The target is the NAC domain of NAC domain-containing protein 26 from rice (Oryza sativa subsp. japonica).

Target sequence: LPPGFRFHPTDEEIITFYLAPKVVDSRGFCVAAIGEVDLNKCEPWDLPGKAKMNGEKEWYFYCQKDRKYPTGMRTNRATEAGYWKATGKDKEIFRNHHMLIGMKKTLVFYKGRAPKGDKTNWVMHEYRLADASPPQPPPPPSSAEPPRQDDWAVCRIFHK

Starting minibinder: MNIFDFKDKFGKLDLELILKVMKKLASKNKKPPSIRLKGKESDIIKVMKENNKYLKENGIDQDVKAIYEKNGKVIYATIDSSGKITIKEIL

Folding the sequences together gives this model.
Amino acid sequence: LPPGFRFHPTDEEIITFYLAPKVVDSRGFCVAAIGEVDLNKCEPWDLPGKAKMNGEKEWYFYCQKDRKYPTGMRTNRATEAGYWKATGKDKEIFRNHHMLIGMKKTLVFYKGRAPKGDKTNWVMHEYRLADASPPQPPPPPSSAEPPRQDDWAVCRIFHK
Amino acid sequence: MNIFDFKDKFGKLDLELILKVMKKLASKNKKPPSIRLKGKESDIIKVMKENNKYLKENGIDQDVKAIYEKNGKVIYATIDSSGKITIKEIL
């Protein structure tokens, strides 16, 4: 990394500069600090070793919704050792204090089988574009567009 | 890490540093990352064209991609290996 270069994006910057372009150009948009991961195949304690940016306290990934479950699966956050469970209400993210651009979900990892797993100190912030956005972009350049292909998220992982 | 907020103390883009970092990343990573830039669109396009020229001169067949702000909008721009420029408003 260049000297003096640090990766500490705000919630707004994550949506604006890292998530929106990934959704628009998922094959061509590439970021040195954020790699792709399948959260169903990784335990939280293994994620620091898989991150492109080796931070001390937090790690960032692109994640795509699992399409293995035809009914819009609600338990798609399971791993071999446990599961991620959403906590609290989603937080709205605004650009310029008044334009809603995204949502932030907080999840906590539990070891064991749902719903009786043991709470851990692993936390995830999952960032998604707002449902009313993006405005109808031109068809994505990478594929024939079915309606609604904005299933990417940015996930910030940290250990309390 | 494609966000650069590099300016000298007079608020100008440090084009030499950006080009050096892009060259180093391209030589290691076979696929150069997209870059975020701040500044006038004309300066940003100039940096993208210089990177495109560097890639062609070194036989690297890859697009140059940047993201920046213009008039409160977020712009995603690409120069492909043939020199074609595509500009999209994305947010």

All structures and outcomes here are computed, and none is measured.

What happens with N2M+I67M? Binder loop residue N2 grazes target Y18, while I67, on strand 2, rests against target F17 and P21. The mutant ranks lower than the starting design. It cannot be placed reliably on the target; the longer methionine may fit poorly, but neither change is tested alone.

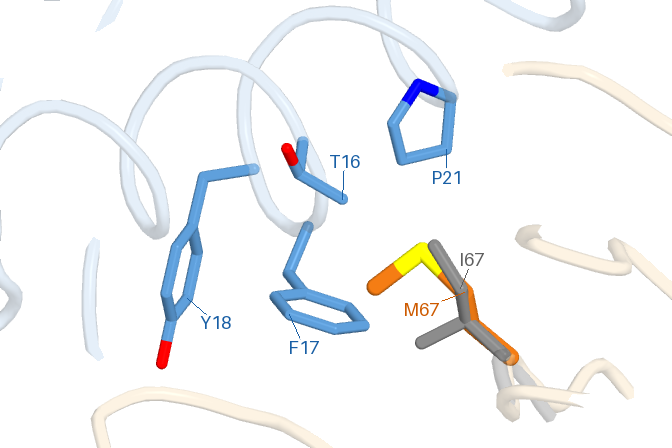
I67M near target T16, F17, Y18 and P21, with the old side chain gray, the new one orange and target residues blue. Each close-up shows one of several predicted models, with close polar atoms joined by dashes; the discussion ignores those that don't recur across predictions.

How does Y76L+L91Q fare? On binder strand 3, Y76 hydrogen-bonds to target D25 and lies against D25 and F29; on strand 4, L91 contacts target T16 and A20. Predicted binding is far weaker. No dependable binding mode emerges, perhaps because an aromatic hydrogen-bond donor and a nonpolar contact are removed together.

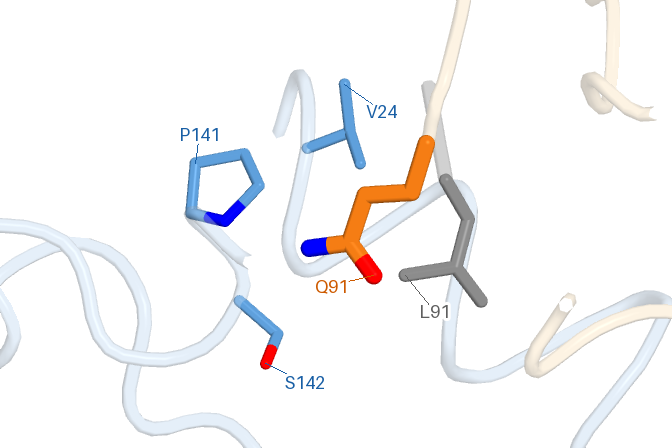
L91Q, with the old binder overlaid on the new pose, near target V24, P141 and S142.

What does K31S+K73Q do? Binder loop residue K31 hydrogen-bonds to the backbone of target R27, and K73, on strand 3, just reaches target R95. The rank is about the same, so the starting design remains the running best. The serine brushes target C30 and the glutamine has no lasting partner, suggesting that the lost hydrogen bond is dispensable.

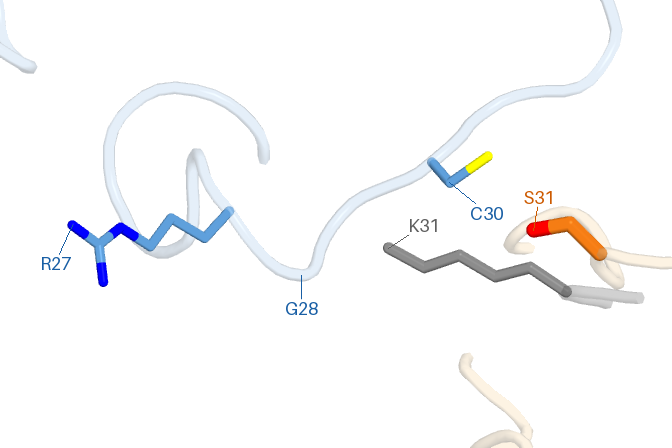
K31S beside target R27, G28 and C30.

Does I75M+I90V alter the picture? Binder I75, on strand 3, makes no consistent target contact, whereas I90, on strand 4, covers target A20, P21 and V24. Predicted binding is probably weaker. The methionine stays off the interface and the valine keeps the same partners, though with one carbon fewer it may cover them less well.

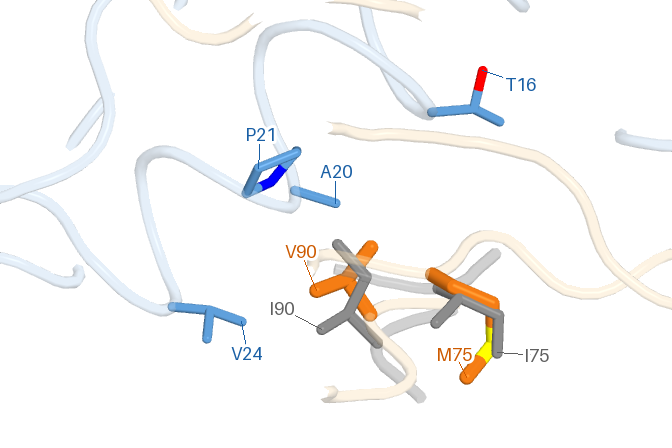
I90V and I75M, shown with target T16, A20, P21 and V24.

What comes of R36F+V74W? On binder strand 1, R36 forms a salt bridge with target E13 and leans on F17; on strand 3, V74 touches target T16. The pair is predicted to destabilize the complex greatly. The binder finds no convincing position, and either large ring might crowd the target helix.

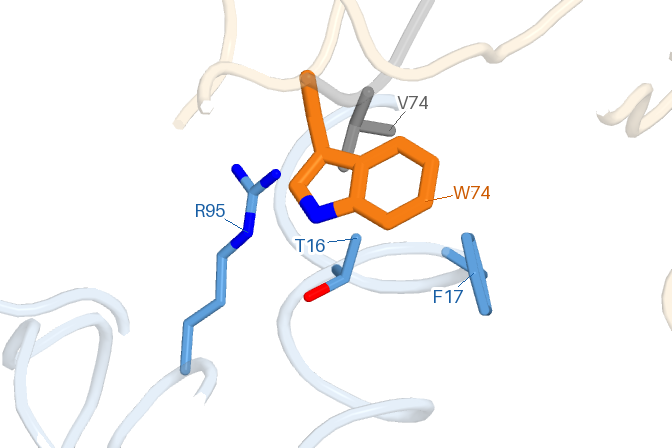
V74W near target T16, F17 and R95.

And R36T, which replaces the same arginine next to target E13 and F17? This mutant ranks higher and becomes the running best. The threonine still contacts target F17, while binder K38 takes over the salt bridge to target E13 and also meets F17. A short, β-branched residue suits a strand and may leave room for the lysine.

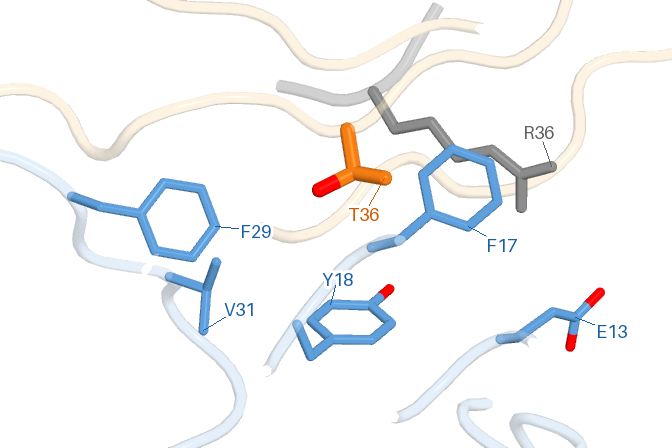
R36T among target E13, F17, Y18, F29 and V31.

What is the effect of I90K, where the binder's isoleucine sits on target A20, P21 and V24? Predicted binding is far weaker than for the running best. No trustworthy arrangement is found, most likely because a charged side chain suits this nonpolar patch poorly.

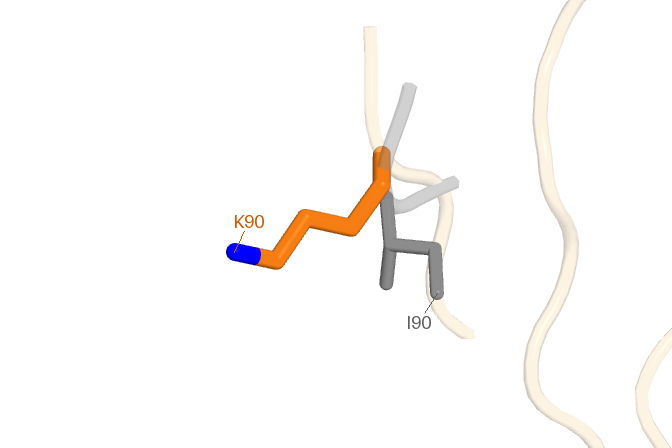
I90K, with the old binder overlaid on the new pose and no target residue near enough to draw.

Does N71D matter? This binder loop asparagine has no regular partner on the target. Predicted binding is essentially unchanged. The aspartate has no partner either, and binder K38 loses its contacts with target E13 and F17 at no evident cost, possibly because binder M1 now touches both.

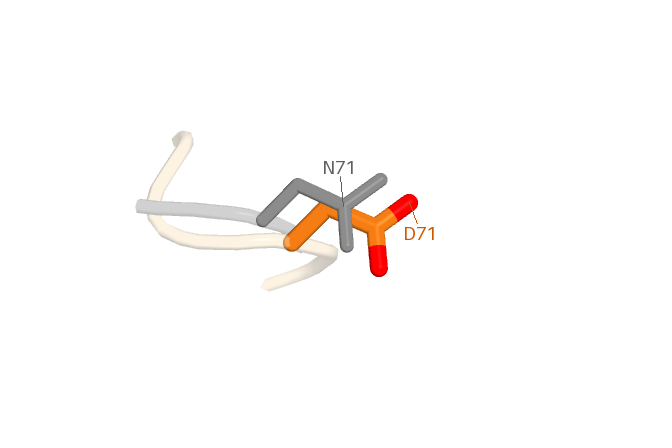
N71D, with no target residue close enough to show.

How about D8N+S82N, at binder loop positions that do not consistently touch the target? The rank hardly moves. Neither new residue engages the target, which probably explains the indifference, and the running best still carries only R36T.

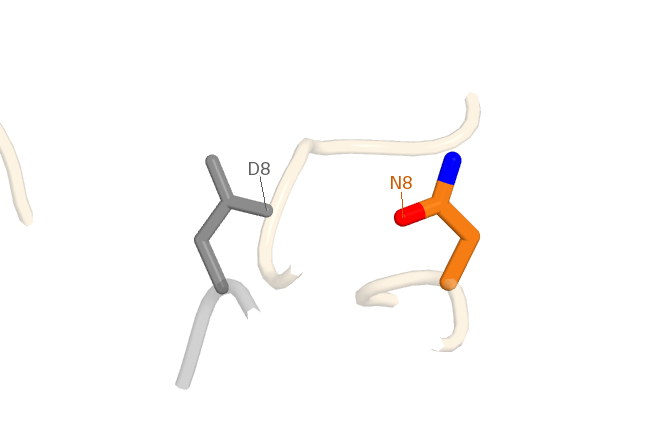
D8N, with the old binder overlaid on the new pose and no target residue in range.

Where does N2V+K38M land? Binder N2 skims target F5 and Y18, and loop residue K38 pairs with target E13 while lying on F17. It ranks lower. The valine meets target A32, and the methionine target F17 and Y18. The binder shifts, and its S34 loses a backbone hydrogen bond to target C30. That rearrangement may contribute, but the two changes cannot be separated.

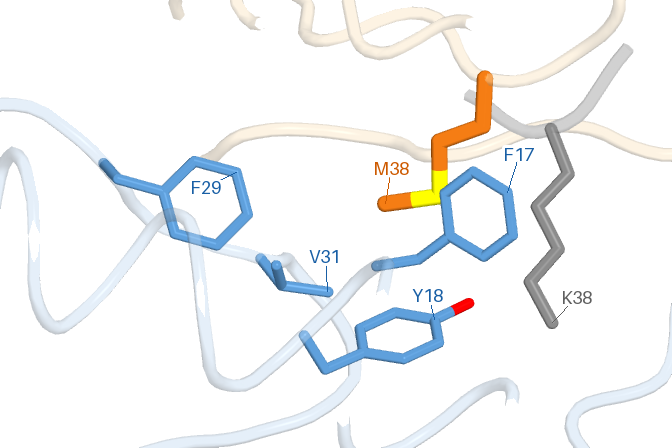
K38M, with the old binder overlaid on the new pose, near target F17, Y18, F29 and V31.

What does L91Q do on its own? In the running best, this leucine contacts target T16, A20 and I101. The change is predicted to destabilize the complex. The glutamine still touches target A20 and I101 and hydrogen-bonds to T16 and R95, but binder E69 loses its salt bridge to target R95. The new hydrogen bonds apparently do not repay the loss of that pairing and of leucine's nonpolar surface.

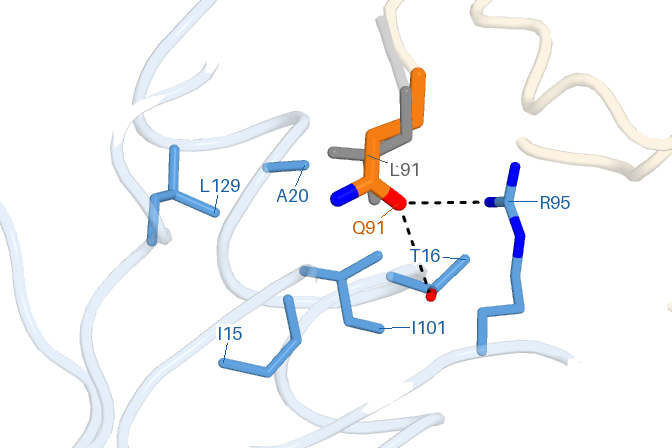
L91Q with target T16, A20, R95 and I101 among its surroundings.

What if K38I replaces the binder lysine that contacts target E13 and F17? Predicted binding stays about level, and the change is not kept. The isoleucine lies on target F17 and Y18. The binder shifts again, and its T36 hydrogen-bonds to the backbone of target C30 as its S34 lets go. So neither a lost salt bridge nor a shift seems necessarily costly.

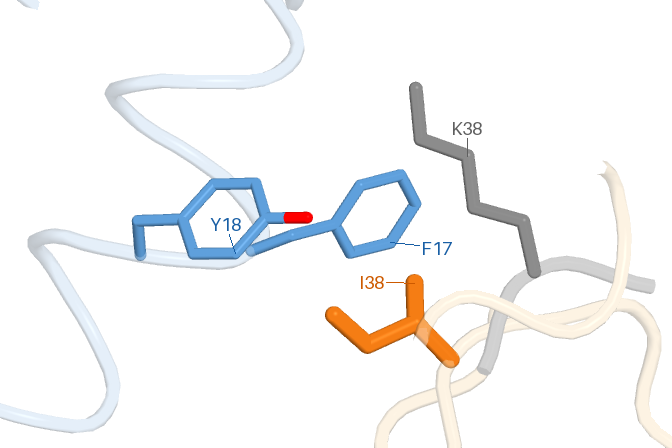
K38I, with the old binder overlaid on the new pose, beside target F17 and Y18.

How does M22F+I67V compare? M22, in binder helix 1, has no persistent target contact, while I67 touches target F17, P21 and F29. Predicted binding is stronger, and both changes join R36T in the running best. The valine keeps those partners and the phenylalanine stays off the interface; binder V21 now reaches target P2, and binder T36 target Y18. The smaller valine may allow a closer fit, or the phenylalanine may adjust the binder's own packing.

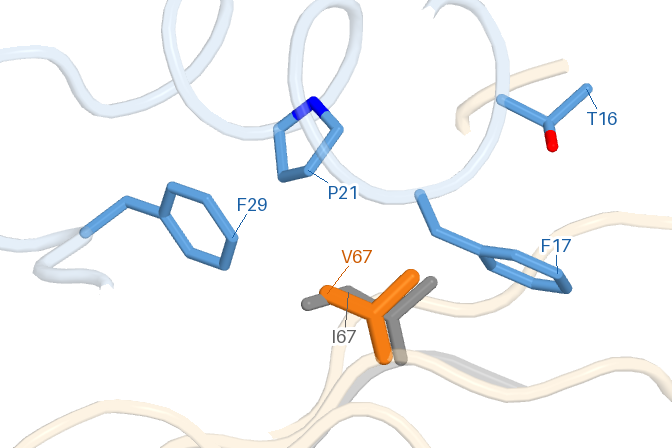
I67V near target T16, F17, P21 and F29.

What follows from L17Y, at a binder helix 1 leucine with no steady partner on the target? The mutant ranks about level with the running best. The tyrosine reaches target F5, but binder F6 loses its contact there, so one interaction may simply replace another.

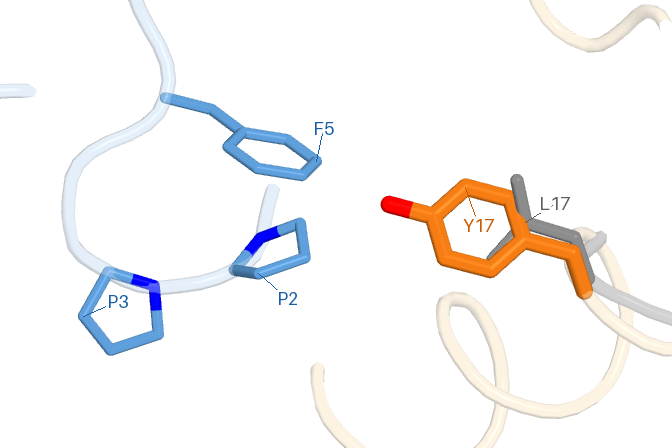
L17Y beside target P2, P3 and F5.

What about T36Y+Y76N? Binder T36 contacts target F17 and Y18; binder Y76 lies against target P21, D25 and F29 and hydrogen-bonds to D25. This mutant ranks far lower. Its position on the target is uncertain, and added bulk at 36, the lost ring at 76, or both could be responsible.

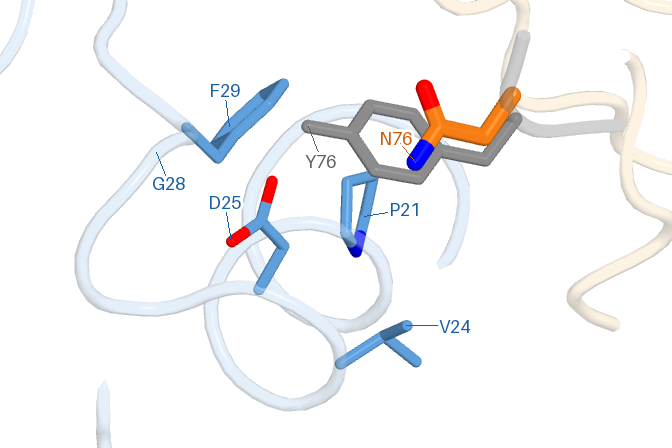
Y76N among target P21, V24, D25, G28 and F29.

How does the complex respond to S34A+N58K? Binder loop residue S34 touches target F29 and hydrogen-bonds to the backbone of target C30 through both its own backbone and its hydroxyl; N58, in binder helix 2, is off the interface. The pair is predicted to stabilize the complex and is carried forward. The alanine keeps the F29 contact and the backbone bond, the lysine finds no target partner, and binder T36 gains a hydrogen bond to target Y18. The serine hydroxyl appears unnecessary, though neither change can be credited alone.

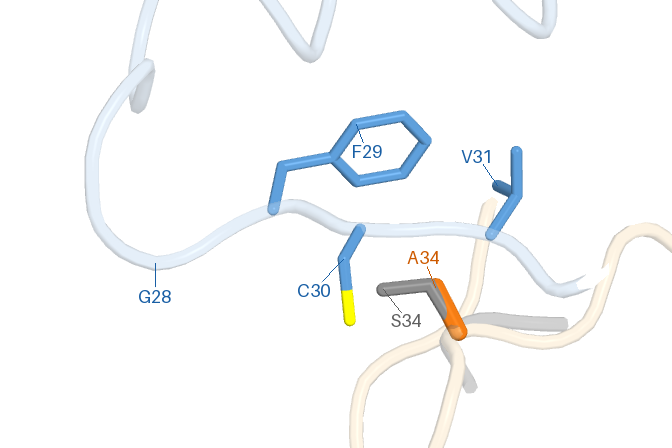
S34A next to target G28, F29, C30 and V31.

Does K28T make a difference? This lysine in binder helix 1 has no sustained contact with the target. Predicted binding is much the same. The threonine also stays clear, which probably explains the result.

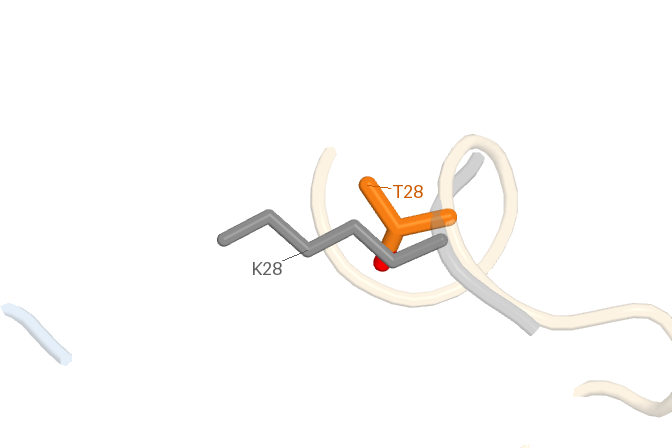
K28T, with no target residue near enough to appear.

What does D5W bring? This binder loop aspartate only brushes target F5. The rank is practically unchanged, so the running best stands. The tryptophan contacts target E13 while binder F6 moves from target F5 to P3 and G4, suggesting that this end of the binder trades contacts easily.

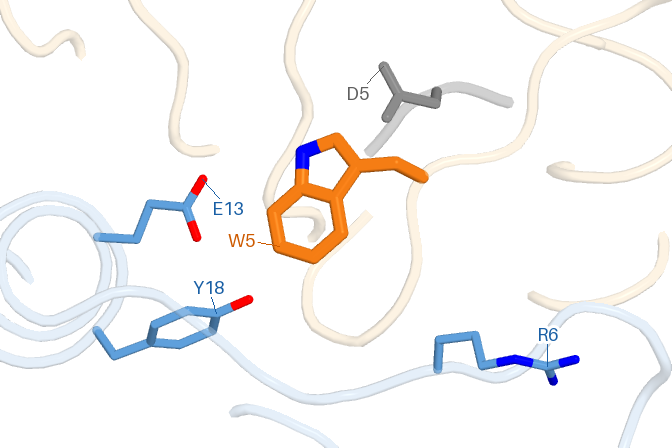
D5W near target R6, E13 and Y18.

The best design overall carries M22F+S34A+R36T+N58K+I67V. It ranks far higher than the starting design, and its interface is predicted with moderate confidence.

Its sequence is: MNIFDFKDKFGKLDLELILKVFKKLASKNKKPPAITLKGKESDIIKVMKENNKYLKEKGIDQDVKAVYEKNGKVIYATIDSSGKITIKEIL

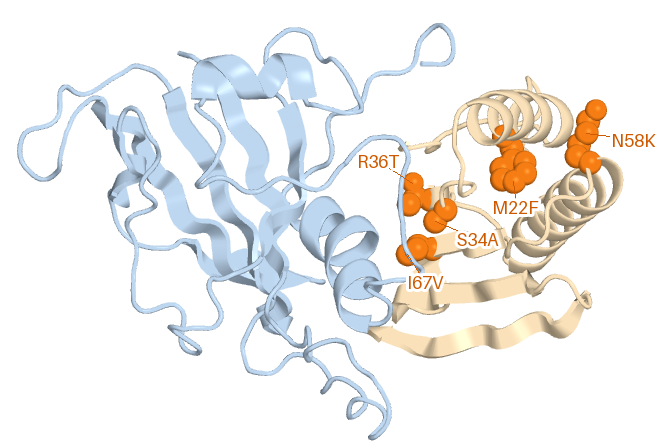
The whole final complex, with the target pale blue, the binder pale orange and side chains that differ from the start as orange spheres.

The predictions favor a binder that covers the target's helical surface from T16 to V24, and nearby F29, with closely fitting, mostly nonpolar side chains. Facing target F17, they favor compact residues: threonine at binder position 36 and, on the evidence of a paired change, valine at 67. They prefer isoleucine at binder 90, over target A20, P21 and V24, and leucine at binder 91. Binder Y76 seems worth keeping beside target D25 and F29, although it is only ever replaced alongside another change. Alanine suffices at binder 34, where the backbone supplies the hydrogen bond to target C30.

Around this patch, the modelled salt bridges join binder K38, K65 and E69 to target E13, D25 and R95 respectively, though the first can be traded for nonpolar contact. The predictions disfavor lysine at binder 90 and glutamine at 91. Less certainly, since these come in pairs, they disfavor aromatic rings at 36 or 74 and methionine at 67. Adding aromatic residues at the edge, at binder 5 or 17, brings no predicted gain.